Client: My target is a GCN5-related N-acetyltransferase from Alphaproteobacteria: MRQFRADDADEMHKCFADPETMRFWNQPVYTKRVETERSVRNFIDCTPSYYRFWAVADEADDRCLGLVNYHDGHIRSRRASIGYMINPARHRQGLAAEAVTAMLDFCFAELGLHRIQAFIHPDNSASIGLVEKLGFSREGVLRDNLRVGDVWRDDLLYALLSREWRN

My starting design is an 82-residue minibinder: GKLLKKDVDDDIKTIEKTLKDRVDKIDEKVLQETLKKAREILEAGDLDLFAIPFEQDPLKYKLVVEIKDGKAIANIPPGASG

In silico complex, binder last:
């Protein structure tokens, strides 16, 4: 994973404009490229004590294939939440797990976090499979935790503690 | 401390620029309400990192402000999901 740059907007727009990719995202599908450009600006200009985004790039040509992030950082509790958007149709199998693993390494080793959380749509079986494979534990169901448009949605709460990660 | 004293007015100008630069055509009422909340927190002086939610239908945002070296650094995290 690498830092975002402005010209990643071309590839990121293919993600943000795709209804299938955005199905479980917390914002509506983008209809204009300028919306993607603004988001990429916000990926670049960040507050690392609270959030940071990385581009997931193709090893061969450095093309942006998606993103990983932590957000909602809480300094005193040494806690943050994570997110990701990596379309398996656009990249090799296993890339999502590699990218999230690298981010978890950063979060635990560099940021010194104690607890990492993920809020996952109950129907997002790919995301559920990913975090379970990485060793996250399901802690509960948060009913009607998010409103997207006029639709309420549940979130599954998964968490991983620093003592549970890689020795 | 030995850093410059915080100037709340300068920090508010920084925050205003961030909001106008990062939110498409920010509504003036939303802008002023968000700036008012930020000013109250900065004047209290108890926090060096805070977030202020604001909405511009249909989108929900957070203004994140960190005080670093006596100056406000403002950002708006994008949407995120696991």
């Amino acid at each position: 994973m690498r830092q975002f740059r402005a010209d990643d907007a071309d590839e990121m727009h293919k993600c943000f404009a795709d209804p299938e990719t955005m199905r479980f995202w917390n914002q509506p599908v983008y209809t204009k490229r300028v919306e993607t450009e603004r988001s990429v600006r916000n990926f670049i200009d960040c507050t690392p004590s609270y959030y940071r985004f990385w581009a997931v790039a193709d090893e061969a040509d450095d093309r942006c294939l998606g993103l990983v992030n932590y957000h909602d950082g809480h300094i005193r509790s040494r806690r943050a939440s994570i997110g990701y958007m990596i379309n398996p149709a656009r990249h090799r199998q296993g890339l999502a797990a590699e990218a999230v693993t690298a981010m978890l390494d950063f979060c635990f080793a560099e940021l010194g976090l104690h607890r990492i959380q993920a809020f996952i749509h109950p129907d997002n079986s790919a995301s559920i499979g990913l975090v379970e494979k990485l060793g996250f534990s399901r802690e509960g169901v948060l009913r009607d935790n998010l409103r997207v448009g006029d639709v309420w949605r549940d979130d599954l709460l998964y968490a991983l503690l620093s003592r549970e990660w890689r020795n | 401390g030995k850093l410059l004293k915080k100037d709340v007015d300068d920090d508010i100008k920084t925050i205003e620029k961030t909001l106008k630069d990062r939110v498409d055509k920010i509504d003036e009422k939303v802008l002023q309400e968000t700036l008012k909340k930020a000013r109250e927190i900065l004047e209290a002086g108890d926090l060096d990192l805070f977030a202020i939610p604001f909405e511009q239908d249909p989108l929900k945002y957070k203004l994140v402000v960190e005080i670093k070296d006596g100056k406000a650094i403002a950002n708006i995290p994008p949407g995120a999901s696991g």

What is the site like?

Consultant: The target offers an aromatic patch of Y50, Y51 and F53, a helix carrying V34, E35, R38 and N42, and a loop around N26. All structures and binding outcomes here are computed rather than measured.

Client: Binder L59 only grazes target P28. How does the L59H variant compare with the starting design in affinity?

Consultant: The prediction is a close match, so L59 stays. Histidine merely brushes target Q27 and E35, and probably neither side chain engages enough to matter.

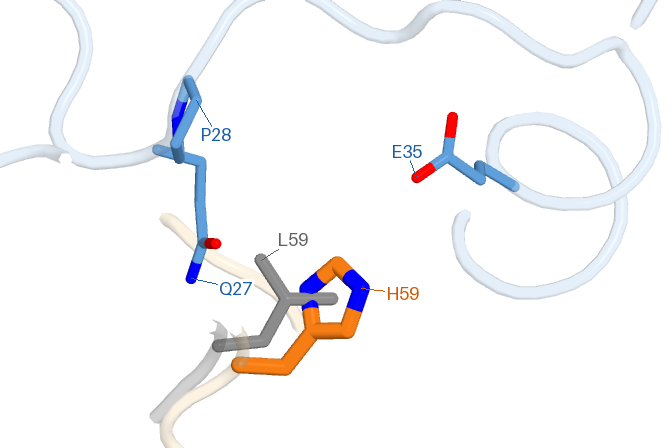
L59H beside target Q27, P28 and E35, with the old side chain gray, the new one orange and target residues blue. Each close-up shows one of several predicted models, with close polar atoms joined by dashes; the discussion ignores those that don't recur across predictions.

Client: Binder D24, in a loop, forms a salt bridge with target R38. Would the binder bind better or worse after D24V?

Consultant: Better, by prediction, making this the running best. Valine rests against target V34 and R38. Nonpolar contact with V34 and the arginine's hydrocarbon stem may be worth more than the charge pair.

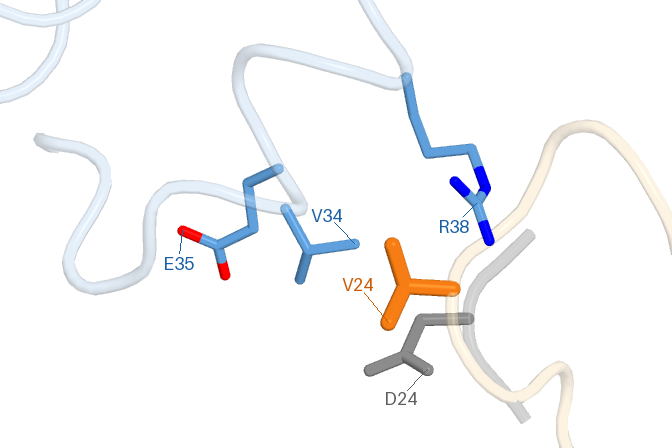
D24V with target V34, E35 and R38.

Client: Binder P77, on the third strand, touches target Y51. Is P77L expected to increase affinity?

Consultant: Yes, an increase is expected, and the change is kept. Leucine reaches target Y50, F53 and H71 as well as Y51, so its longer nonpolar side chain likely fills the aromatic patch more fully.

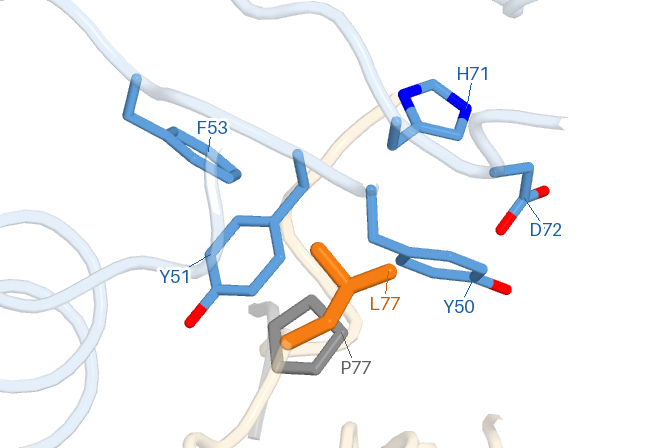
P77L with target Y50, Y51, F53, H71 and D72.

Client: Binder L59 now lies against target Q27, Y30 and E35. Is L59H a gain-of-affinity change in this round?

Consultant: Yes, predicted affinity improves, and H59 joins V24 and L77. It touches target Y30 and hydrogen-bonds to E35, while the binder's tail gains bonds to target N26 and N69. The intervening changes may have positioned this residue where a polar ring is useful.

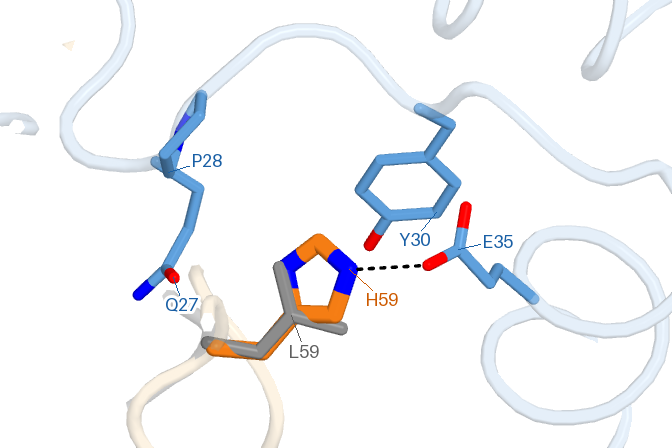
L59H with target Q27, P28, Y30 and E35.

Client: Binder G70 sits in a loop with no lasting target contact. Tell me whether G70D leaves binding better or worse than the running best.

Consultant: Neither; modelled binding looks about equal, so G70 stays. Aspartate also finds no partner, presumably being too far away.

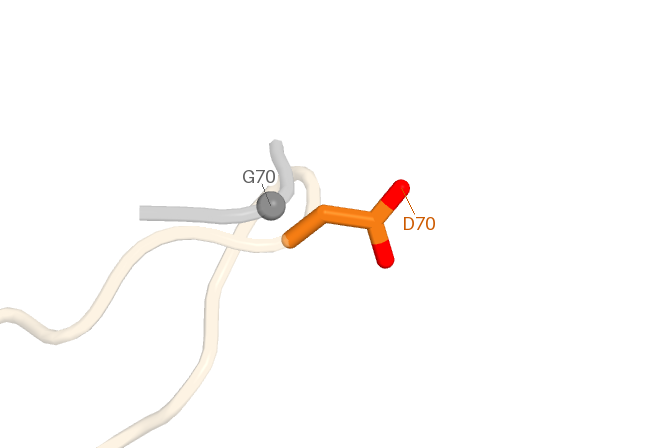
G70D, with no target residue near enough to draw.

Client: Binder I76 leans on target N42, and its backbone hydrogen-bonds to Y51. Would I76T be considered an affinity-maturing change?

Consultant: No, it erodes predicted affinity and is dropped. Threonine keeps the backbone bond but trades packing against N42 for a hydrogen bond, and binder H59 loses its bond to target E35. Nonpolar contact seems more valuable here.

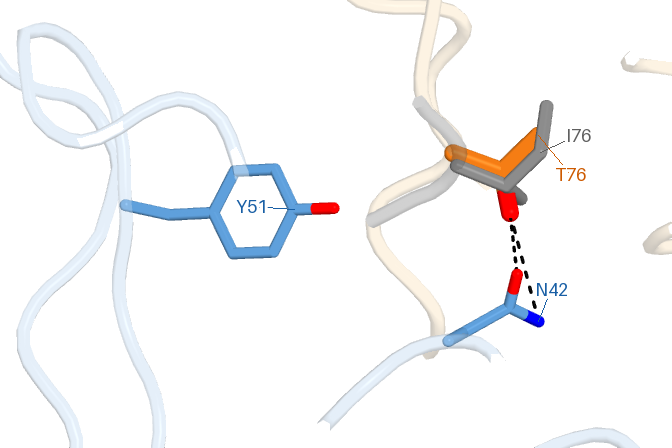
I76T with target N42 and Y51.

Client: Binder D46, another loop residue, makes no consistent contact. How does D46E compare with the running best in affinity?

Consultant: It is predicted to match closely and is not adopted. Glutamate keeps the charge and likewise stays off the target, which probably explains the tie.

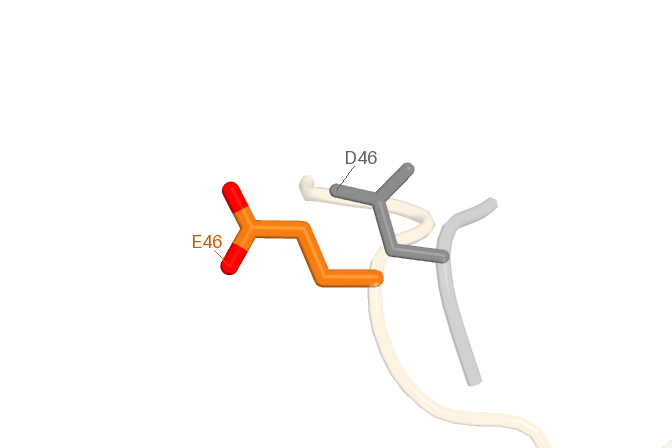
D46E, with no target residue within drawing range.

Client: Back to binder I76, which touches target N42 and Y51. Would binding be better or worse after I76V?

Consultant: Neither, it is predicted to be similar, so I76 remains. Valine preserves both the packing and the backbone bond, suggesting that a smaller branched nonpolar residue suffices.

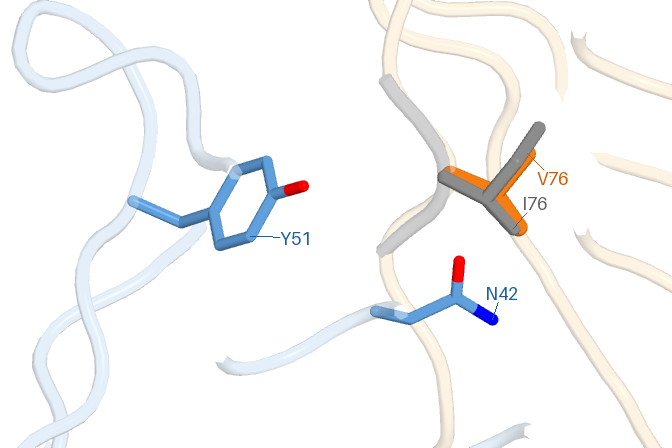
I76V with target N42 and Y51.

Client: Binder V24 rests against target V34 and R38. Is the reversal V24D expected to increase affinity?

Consultant: No; a decrease is expected, and V24 stays. Aspartate only skims those residues, supporting the idea that this spot rewards nonpolar contact.

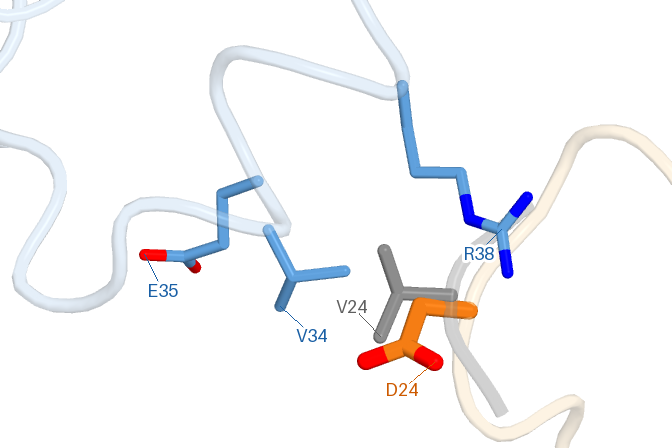
V24D with target V34, E35 and R38.

Client: Binder E66, on the second strand, touches target T47 and hydrogen-bonds to S49. Is E66D a gain-of-affinity change?

Consultant: No, computed affinity is about unchanged, so E66 stays. The shorter aspartate still touches T47 but loses the S49 bond, which apparently contributes little.

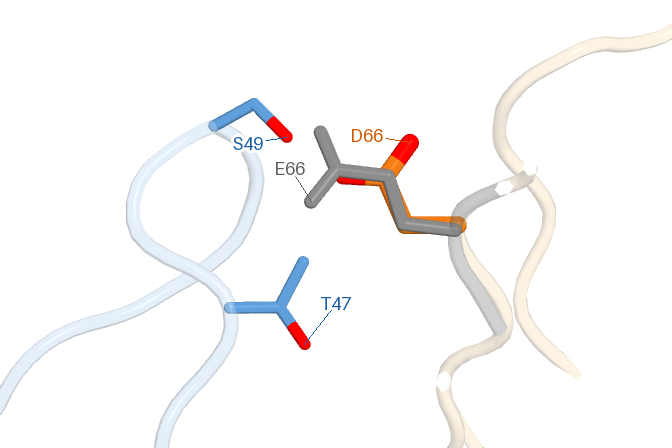
E66D with target T47 and S49.

Client: Binder I76 still leans on target N42 and bonds to Y51. Tell me whether I76H leaves binding better or worse than the running best.

Consultant: Far worse in the prediction, so it is discarded. Histidine hydrogen-bonds to N42 but loses the Y51 bond, and binder R22 loses part of its hold on N42. A bulky polar ring may disrupt this closely fitted region.

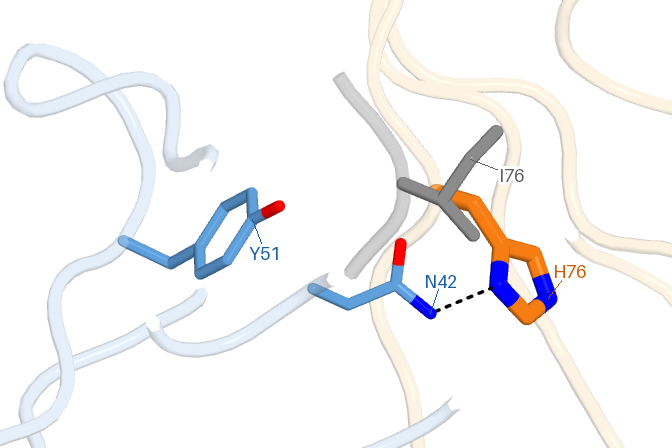
I76H with target N42 and Y51.

Client: Binder A80, in the tail, touches target H71 and bonds through its backbone to N69. Would A80E count as affinity-maturing?

Consultant: No, modelled affinity declines, and A80 stays. Glutamate instead meets target F16, W25, Y30 and F43, hydrogen-bonding to Y30, while binder S81 loses backbone bonds to target N26. Placing a charge among aromatic rings and shifting the tail likely cost more than the new contacts return.

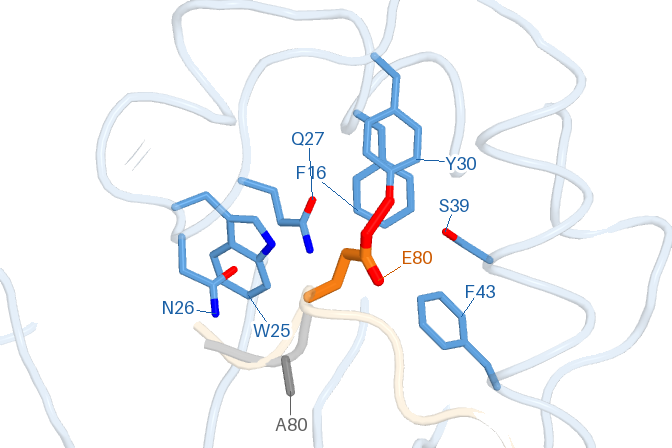
A80E with target residues including F16, W25, Y30 and F43.

Client: Binder K62 lies against target Y50, hydrogen-bonds to it and forms a salt bridge with D72. How does K62N compare with the running best?

Consultant: Its predicted affinity is much the same, and K62 is retained. Asparagine has no persistent target contact, so the lysine's interactions seem dispensable, perhaps because water competes for them.

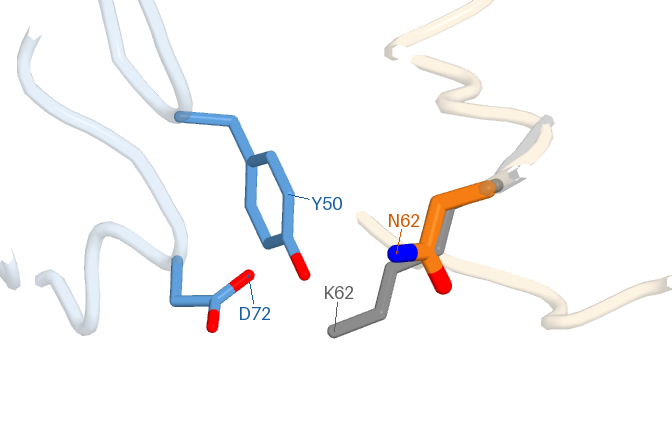
K62N with target Y50 and D72.

Client: Binder R22, on the first helix, lies against the like-charged target R41 and hydrogen-bonds to N42 and the D45 backbone. Would binding be better or worse after R22E?

Consultant: Far worse, the prediction says, so R22 stays. Glutamate only grazes target R38, R41 and N42. Arginine's reach and hydrogen-bond donors probably matter more than relieving repulsion from R41.

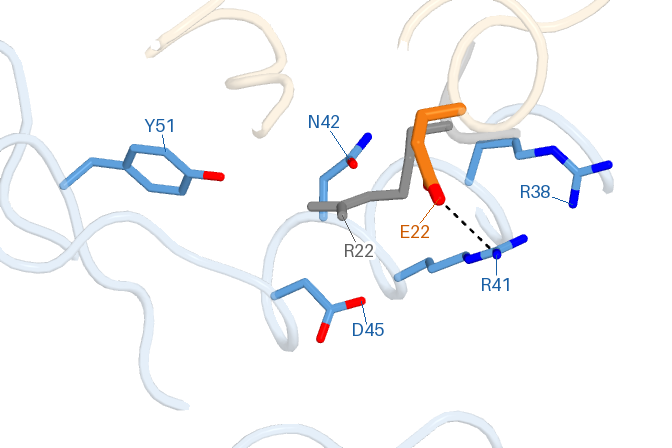
R22E with target R38, R41, N42, D45 and Y51.

Client: Binder V64, on the second strand, nestles against target T47, Y50 and Y51. Is V64M expected to increase affinity?

Consultant: No; a large decrease is expected, and V64 stays. Methionine keeps the tyrosines but loses T47, while binder L49 and E66 lose interactions with target S49, and binder P78 with target F53. The longer side chain may wedge the surfaces apart.

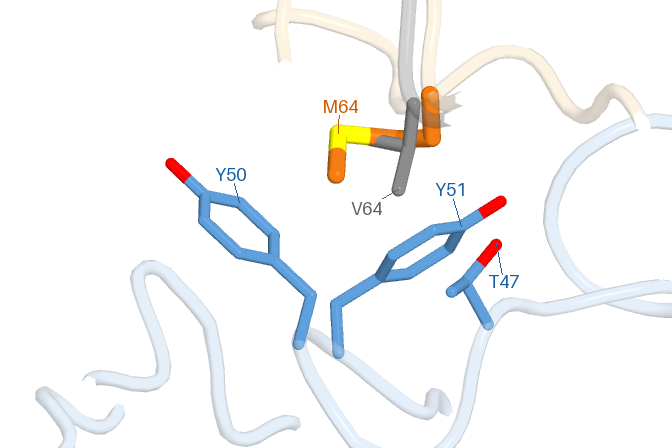
V64M with target T47, Y50 and Y51.

Client: Binder K62 still engages target Y50 and D72. Is K62Y a gain-of-affinity change?

Consultant: No, it reduces predicted affinity and is dropped. Tyrosine makes no stable contact, but neither does the tolerated asparagine, so that alone cannot explain it. The ring may unsettle the binder's tail, which loses interactions with target F53, N69 and N26.

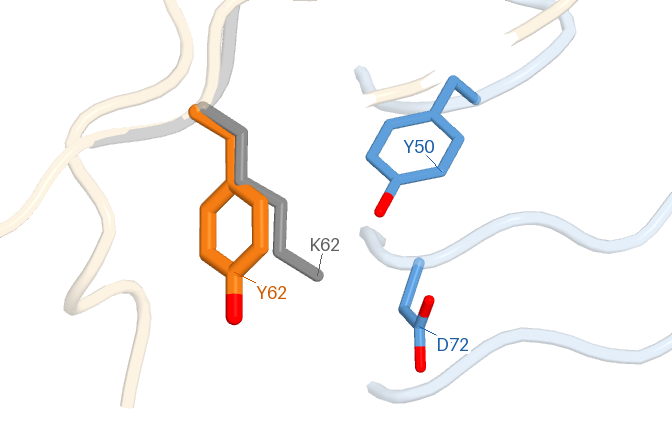
K62Y with target Y50 and D72.

Client: Binder L49, on the first strand, touches target S49, Y50 and I75. Tell me whether L49F leaves binding better or worse than the running best.

Consultant: Worse, as modelled, so L49 stays. Phenylalanine retains only the Y50 contact; its flat, rigid ring probably fits less well than branched leucine.

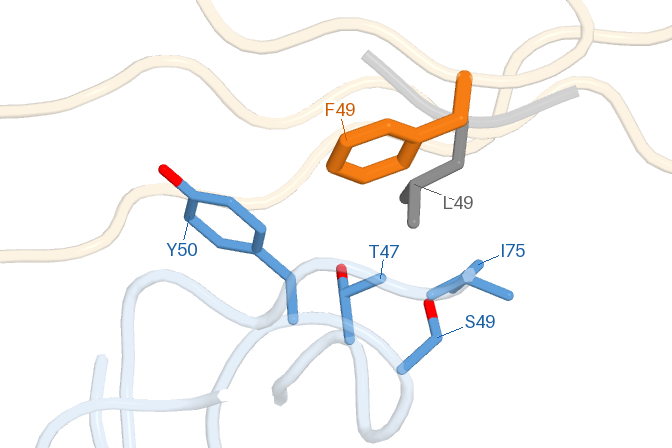
L49F with target T47, S49, Y50 and I75.

Client: Which design is best overall?

Consultant: The one carrying D24V, P77L and L59H. It is predicted to bind far better than the start, with a confidently modelled interface: GKLLKKDVDDDIKTIEKTLKDRVVKIDEKVLQETLKKAREILEAGDLDLFAIPFEQDPHKYKLVVEIKDGKAIANILPGASG

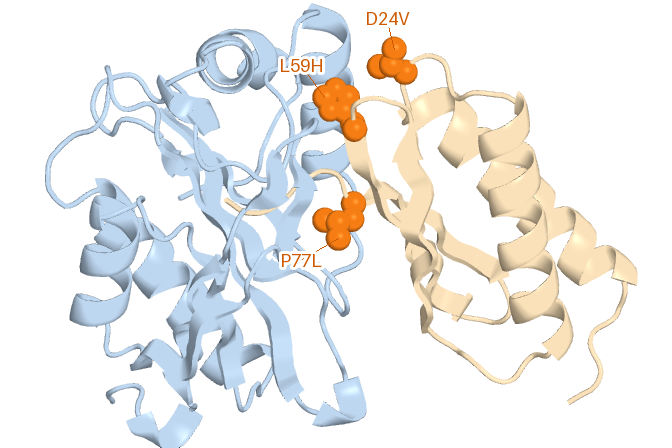
The final complex, with the target pale blue, the binder pale orange and side chains that differ from the start as orange spheres.

Client: What does this target want from a binder?

Consultant: The predictions favor well-fitted nonpolar side chains around target Y50 and Y51: leucine at binder positions 77 and 49, and compact valine at 64. Along the target helix, they favor valine at binder position 24, isoleucine or valine at 76, and arginine at 22 for its hydrogen bonds. Histidine at 59 helps once V24 and L77 are present. Binder N75, P78 and S81 also contact the target, but their preferences are untested.

Binder positions 46, 66 and 70 tolerate the changes tried, and 62 accepts asparagine. The predictions argue against bulkier replacements at 49 and 64, tyrosine at 62, polar residues at 76, and acidic residues at 22, 24 or 80, even where a nearby target arginine makes a negative charge look attractive.